User: The target is the CHK kinase-like domain-containing protein from Acrobeloides nanus.

Target sequence: MKYSHANCCDDLGIPKVVCHGDLWISNILWSKDQSEAEIKTFIDFAGTFEGNPMFDFAMILTCTDTITRRKIEKEFIEKYFDDLKNNIRFDNFEQFNIEKLKKAYGLAMTYCASRMATAATFHKEPKQGYGNEEHEKNLVGYLDRTKFAVEDAVDFMEENFSTFFIKTDCKPVYPTIRF

Starting minibinder: MSEAEELRFAIKYVREEAKNDKKFRKKAKRLKDAIKFLVDKDDEFKEELGDEYEDILDELEEII

The predicted pose of the binder on its target:
Amino acid sequence: MKYSHANCCDDLGIPKVVCHGDLWISNILWSKDQSEAEIKTFIDFAGTFEGNPMFDFAMILTCTDTITRRKIEKEFIEKYFDDLKNNIRFDNFEQFNIEKLKKAYGLAMTYCASRMATAATFHKEPKQGYGNEEHEKNLVGYLDRTKFAVEDAVDFMEENFSTFFIKTDCKPVYPTIRF
Amino acid sequence: MSEAEELRFAIKYVREEAKNDKKFRKKAKRLKDAIKFLVDKDDEFKEELGDEYEDILDELEEII
Repeated sequence: MKYSHANCCDDLGIPKVVCHGDLWISNILWSKDQSEAEIKTFIDFAGTFEGNPMFDFAMILTCTDTITRRKIEKEFIEKYFDDLKNNIRFDNFEQFNIEKLKKAYGLAMTYCASRMATAATFHKEPKQGYGNEEHEKNLVGYLDRTKFAVEDAVDFMEENFSTFFIKTDCKPVYPTIRF
Repeated sequence: MSEAEELRFAIKYVREEAKNDKKFRKKAKRLKDAIKFLVDKDDEFKEELGDEYEDILDELEEII
């Protein structure tokens, strides 16, 4: 969905940046020195696009366990906001605040949760060549991370975009509002 | 695979998990509005869905 990737930037008044677009752990090459894990390069730039400054960060965080993801995302957004504010100029700079960046991250995470849910459905289908105990344990872990990512996405959307939700069982008389 | 097909697979996961987890089911009941917001913000994707858009929303209503 293009809104979470790029089109949200105009609505939020934040700059677009170059995004890798497919920054999973398998697209990061690490050093062979096991005593000192170091990123050597990124690969597979076929999905590169200009858009949401939080997109790549959200995607790589889906590679971690839920507790670690929830902790790091809070700390990183604050540090990244300071870096952007100090190092980048753009049209809406004076209106730029951390809440806009949090919304950008939440939209990116909502997309990532959807992708995890899609993959979870594929991995539940009858599989070619897999049937060992380790594969099933990894799937359970993936399904658990997916469940919590979907829950976090729903909470985010309700907290930050609830004014656009259609509500039932409110007061019985509503004016017709066109957007 | 199309983005519409990807979304339907994601919804299939949500419906299955909602059967097994009361906390998840409670949150998933509000997923319809979230998806509607995102689709309504993406005219190209909304056109790609076409008539399937209402089917998808109906599938989300069935989570209850």

All structures and binding outcomes here are computed, not measured.

In the first trial, what do Phe24Tyr and Lys41Tyr do to the binder?

Model: They are predicted to impair binding severely. In the starting design, our reference, Phe24 rests against the target's Lys147, Val150 and Glu151, while Lys41 touches its Tyr3 and forms a salt bridge with its Asp11. The variant has no reliable placement, and neither edit can be blamed alone.

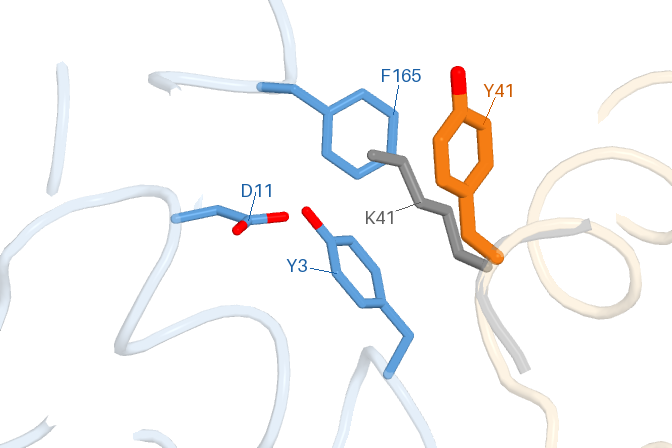
Lys41Tyr beside target Tyr3, Asp11 and Phe165, with the old side chain gray, the new one orange and target residues blue. Throughout, dashed lines are the polar contacts of just the one model drawn; some don't hold up in repeat predictions, and the text doesn't count them.

User: What about Phe9Tyr, in the first helix?

Model: Predicted binding is essentially unchanged, so Phe9 stays. Both rings lie against the target's Thr118, Thr121 and Phe122, and the added hydroxyl finds no new partner.

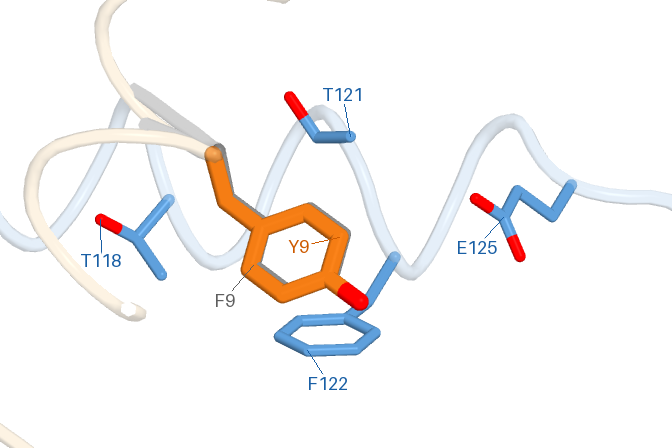
Phe9Tyr with target Thr118, Thr121, Phe122 and Glu125.

User: And Glu17Asp with Glu44Arg?

Model: The pair badly underperforms in silico. Binder Glu17 and Glu44 form salt bridges with the target's Lys147 and Lys2, respectively. Shortening one acid and reversing the other's charge could disrupt both, but the variant's position is too uncertain to tell.

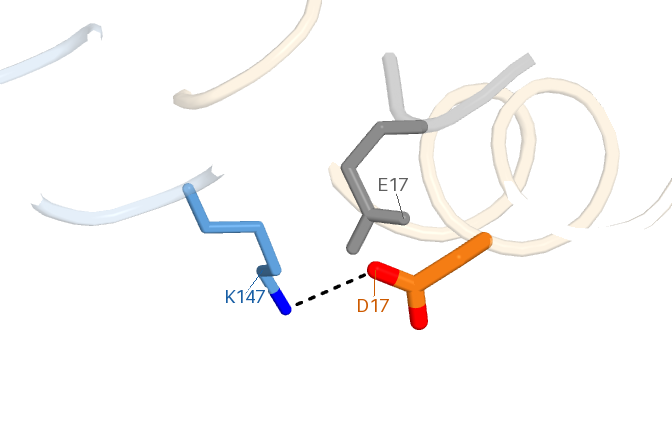
Glu17Asp with target Lys147.

User: How do Met1Leu and Asp42Gln fare?

Model: The calculation strongly disfavors them. The binder's Met1 touches target Phe122, and its loop residue Asp42 hydrogen-bonds to the backbone of target Lys2. No dependable complex emerges to show which change matters.

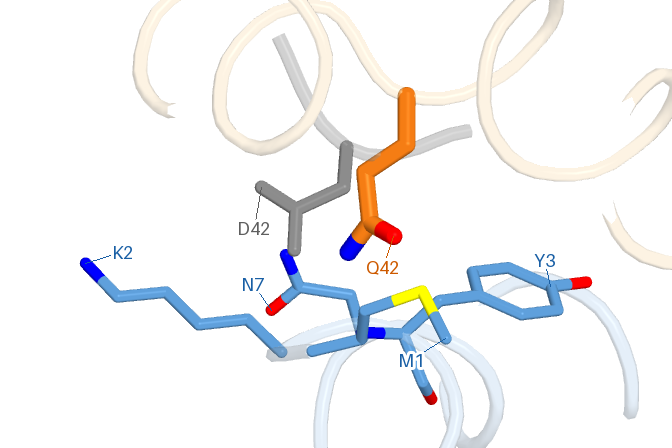
Asp42Gln laid onto the earlier design's pose, with target Met1, Lys2, Tyr3 and Asn7.

User: What happens with Asp33Gly, in the second helix?

Model: It is predicted to improve binding and becomes the reference. Asp33 lies against the target's Phe165, whereas glycine makes no lasting contact. Removing a charge from beside a hydrophobic ring may help, though the contacts alone do not explain the gain.

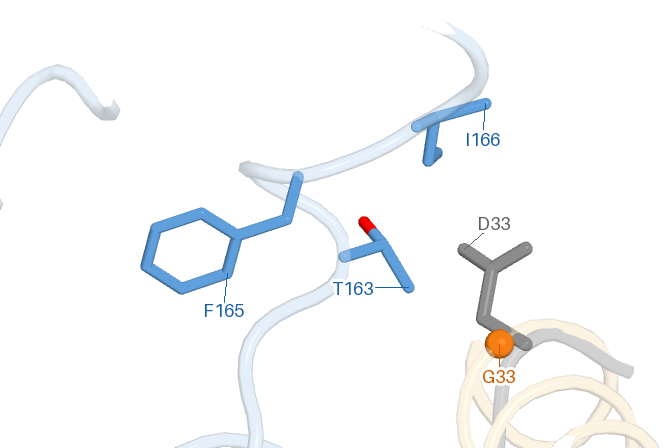
Asp33Gly with target Thr163, Phe165 and Ile166.

User: With Gly33 in place, what does Phe24Leu do?

Model: Predicted binding is sharply reduced. Leucine loses the ring's contact with target Lys147 and only grazes Val150 and Glu151. New salt bridges, from binder Glu17 to target Lys124 and binder Lys23 to target Glu151, do not compensate. This patch seems to need a broad, flat side chain.

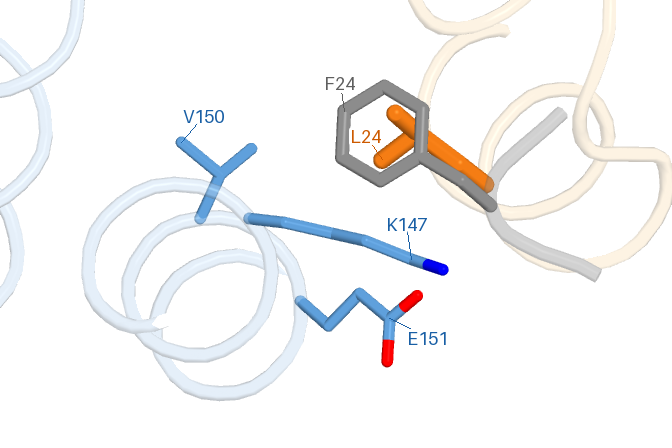
Phe24Leu with target Lys147, Val150 and Glu151.

User: And Phe24Lys?

Model: This is a far poorer predicted binder, with no trustworthy pose. Lysine probably cannot replace the ring's cover over target Val150, and it would bring a positive charge near target Lys147.

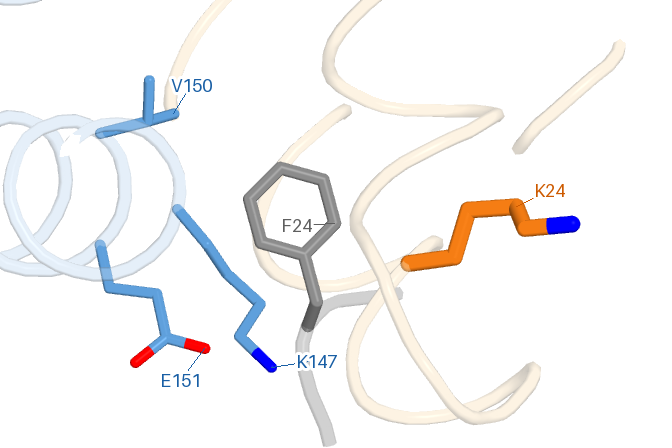
Phe24Lys laid onto the earlier design's pose, with target Lys147, Val150 and Glu151.

User: What about Asp42Asn?

Model: It underperforms in silico. The hydrogen bond to the target's Lys2 backbone disappears, leaving only fleeting contact, and binder Glu3, Leu38 and Phe45 lose hold of target Met1. Aspartate's charge may help steady the target's N-terminus in this design.

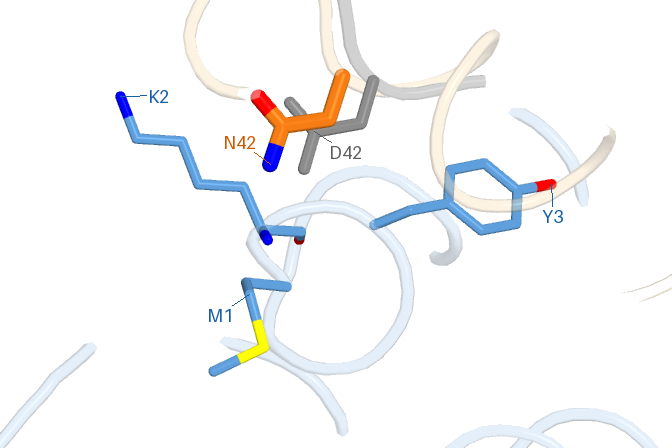
Asp42Asn with target Met1, Lys2 and Tyr3.

User: How about Arg30Phe with Gly33Asn?

Model: Together they are predicted to impair binding greatly, and the binder cannot be placed reliably. In the reference, Arg30 touches target Val154 and forms salt bridges with Asp155 and Glu158. Phenylalanine cannot pair with those acids, though asparagine replacing the contact-free Gly33 could also contribute.

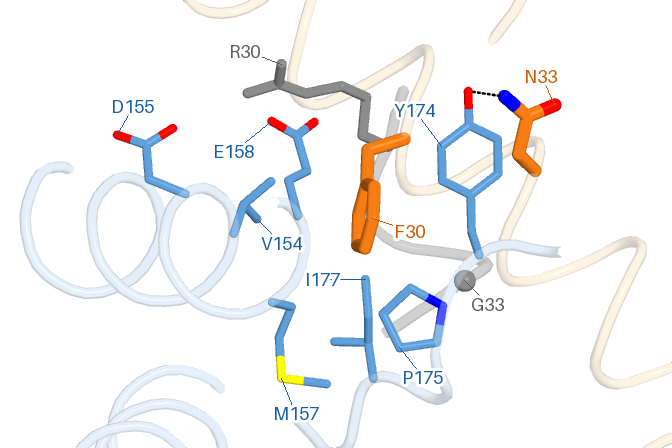
Arg30Phe and Gly33Asn with target residues including Val154, Asp155, Met157 and Glu158.

User: What does Lys41Glu do?

Model: Predicted binding is reduced. Glutamate still touches the target's Tyr3, but the salt bridge with its Asp11 gives way to neighboring negative charges, which likely repel. Binder Glu3 and Leu38 also lose contact with target Met1.

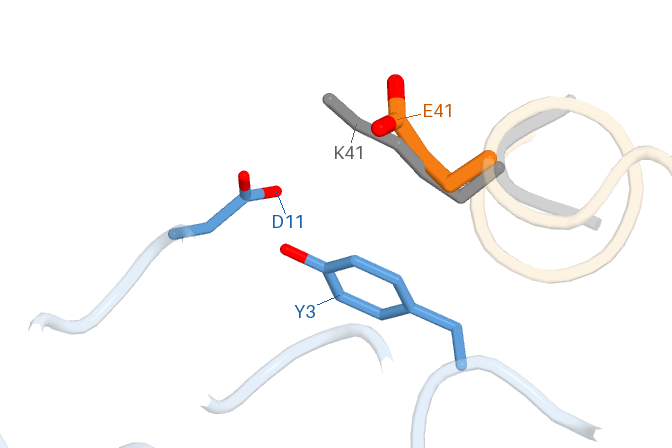
Lys41Glu with target Tyr3 and Asp11.

User: And Phe9Leu with Lys41Arg?

Model: The calculation rates this about level with the reference, and neither edit is kept. Leucine preserves the ring's contacts with target Thr118, Thr121 and Phe122. Arginine stays against target Tyr3 without bridging to Asp11, suggesting that this bridge is dispensable.

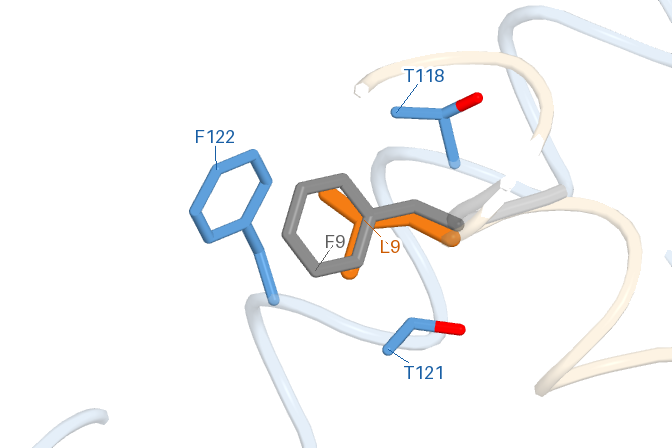
Phe9Leu with target Thr118, Thr121 and Phe122.

User: What comes of Lys27Phe?

Model: It is heavily disfavored by the calculation, yielding no credible complex. Binder Lys27 lies along the target's Glu151 and pairs with its Asp155. A bulky nonpolar ring presumably suits this acidic surface poorly.

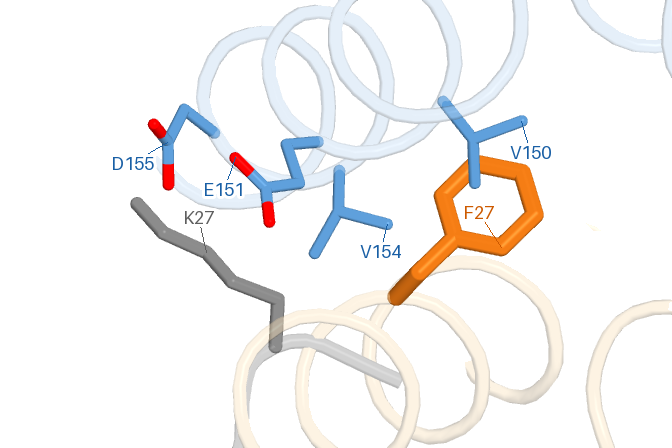
Lys27Phe laid onto the earlier design's pose, with target Val150, Glu151, Val154 and Asp155.

User: How do Glu17Asp and Ala34Leu fare?

Model: Predicted binding falls steeply, and the pose is uncertain. In the reference, Glu17 touches target Lys147 and Ala34 sits against target Met157. Aspartate may fall short or leucine may crowd the interface, but neither is tested alone.

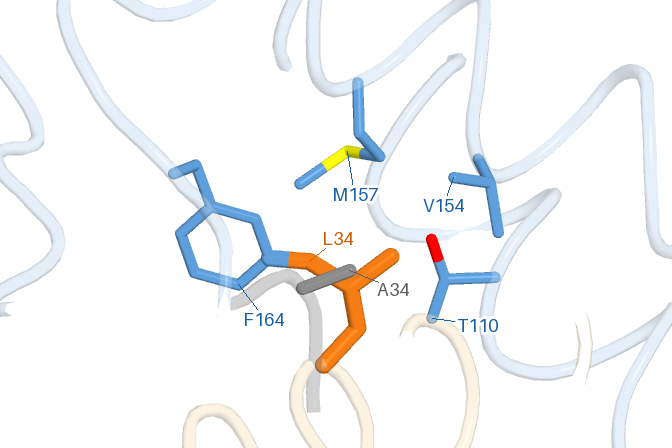
Ala34Leu with target Thr110, Val154, Met157 and Phe164.

User: And Phe24Leu with Arg30Tyr?

Model: The result is a much poorer predicted binder, without a dependable placement. It gives up both the ring against target Val150 and the positive charge facing target Asp155 and Glu158. Phe24Leu is already very costly alone, so this says little about Tyr30.

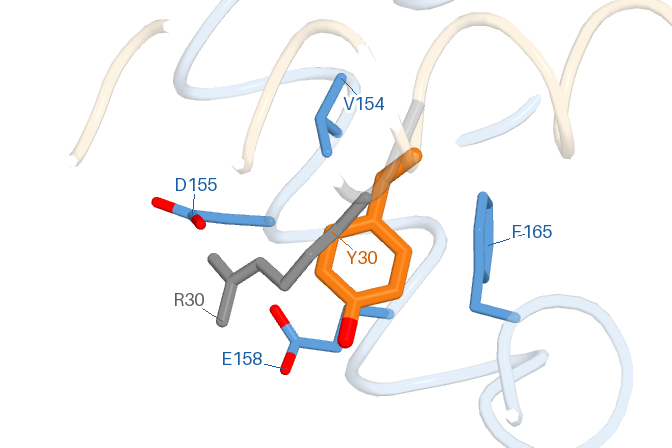
Arg30Tyr with target Val154, Asp155, Glu158 and Phe165.

User: What about Leu31Phe with Leu38Phe?

Model: This pair outperforms the reference in silico and replaces it, with Gly33 retained. Binder position 31 still touches target Val154. Leu38 meets target Met1 and Met157, while Phe38 also reaches Tyr3, Leu107 and Thr110. Binder Glu3 gains a hydrogen bond to the target's Lys2 backbone, although the salt bridges from binder Arg30 to target Asp155 and binder Lys41 to target Asp11 are lost. Fuller hydrophobic packing plausibly explains the gain, but the edits share the credit.

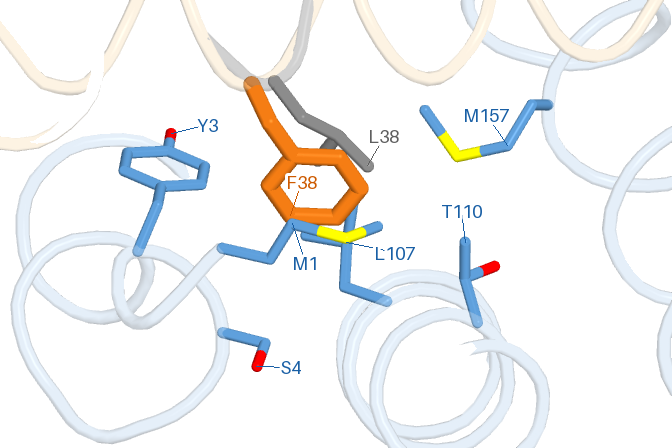
Leu38Phe with target Met1, Tyr3, Ser4, Leu107, Thr110 and Met157.

User: On that design, what do Asp21Arg and Lys41Glu do?

Model: They are predicted to impair binding drastically, leaving the pose unresolved. Binder Asp21, in a loop, forms a salt bridge with target Lys147, and Lys41 touches target Tyr3. The reversals could put like charges beside the target's Lys147 and Asp11.

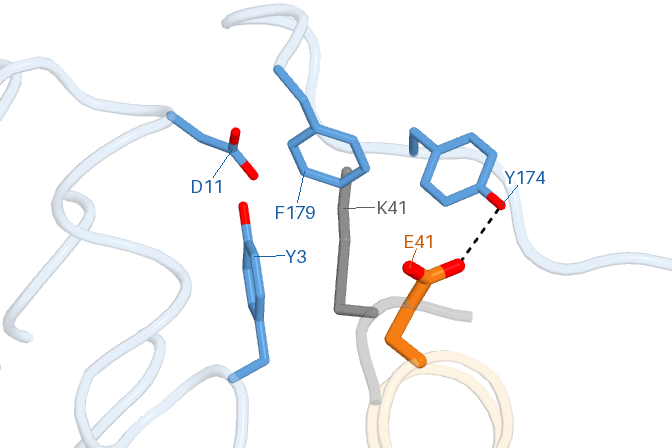
Lys41Glu with target Tyr3, Asp11, Tyr174 and Phe179.

User: And Phe24Tyr with Lys27His?

Model: The calculation disfavors them. Tyrosine keeps contact with target Lys147 and hydrogen-bonds to its backbone, but leaves Val150 and Glu151. Histidine touches target Glu151 and Val154 without lysine's salt bridge to Asp155. Binder Glu3 also releases the target's N-terminus. Any of these losses could matter.

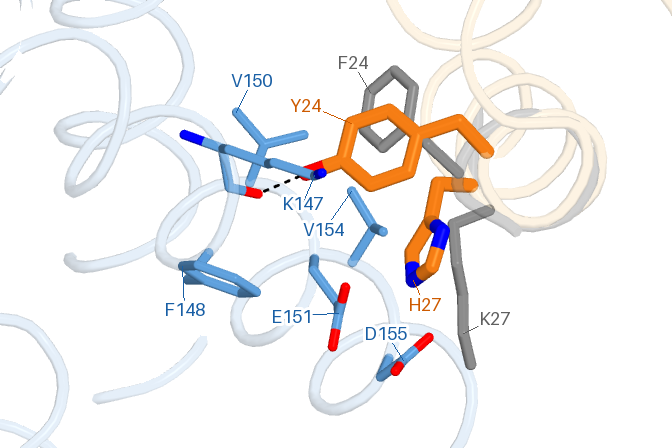
Phe24Tyr and Lys27His with target residues including Lys147, Val150, Glu151, Val154 and Asp155.

User: What does Lys32Arg do?

Model: Predicted binding is about the same, so the reference stands. Neither side chain engages the target consistently, and the loss of binder Glu3's hydrogen bond to target Lys2 has no evident cost.

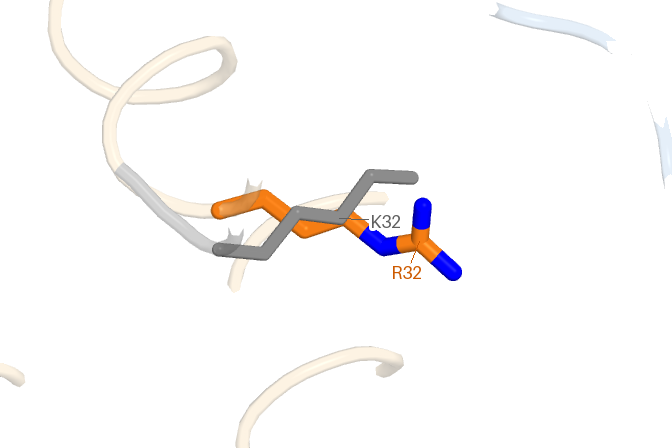
Lys32Arg, with no target residue close enough to be drawn.

User: Which design is best overall, and what does this target want?

Model: The best predicted binder carries Leu31Phe, Asp33Gly and Leu38Phe. It outperforms the starting design in silico, with a confidently modelled interface.

Final sequence: MSEAEELRFAIKYVREEAKNDKKFRKKAKRFKGAIKFFVDKDDEFKEELGDEYEDILDELEEII

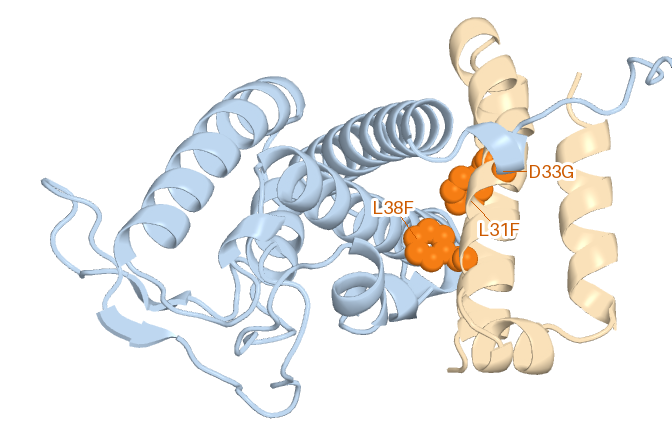
The final complex, with the target pale blue, the binder pale orange and the changed side chains as orange spheres.

The predictions favor an aromatic second helix: binder Phe24 over target Lys147, Val150 and Glu151, and Phe31 with Phe38, the former on target Val154 and the latter among target Met1, Tyr3, Leu107, Thr110 and Met157. Binder Phe37 and, in the first helix, Tyr13 also make broad contacts, though neither is varied. Binder position 9 accepts phenylalanine or tyrosine, and apparently leucine, while position 33 does better with glycine than aspartate.

Around this core, the predictions favor complementary charges: binder Lys27 and Arg30 toward target Asp155 and Glu158, and binder Glu17 and Asp21 toward target Lys124 and Lys147. Of these, only Lys27 is tested alone. The clearest things to avoid are leucine or lysine at binder position 24, phenylalanine at 27, glutamate at 41 and asparagine at 42.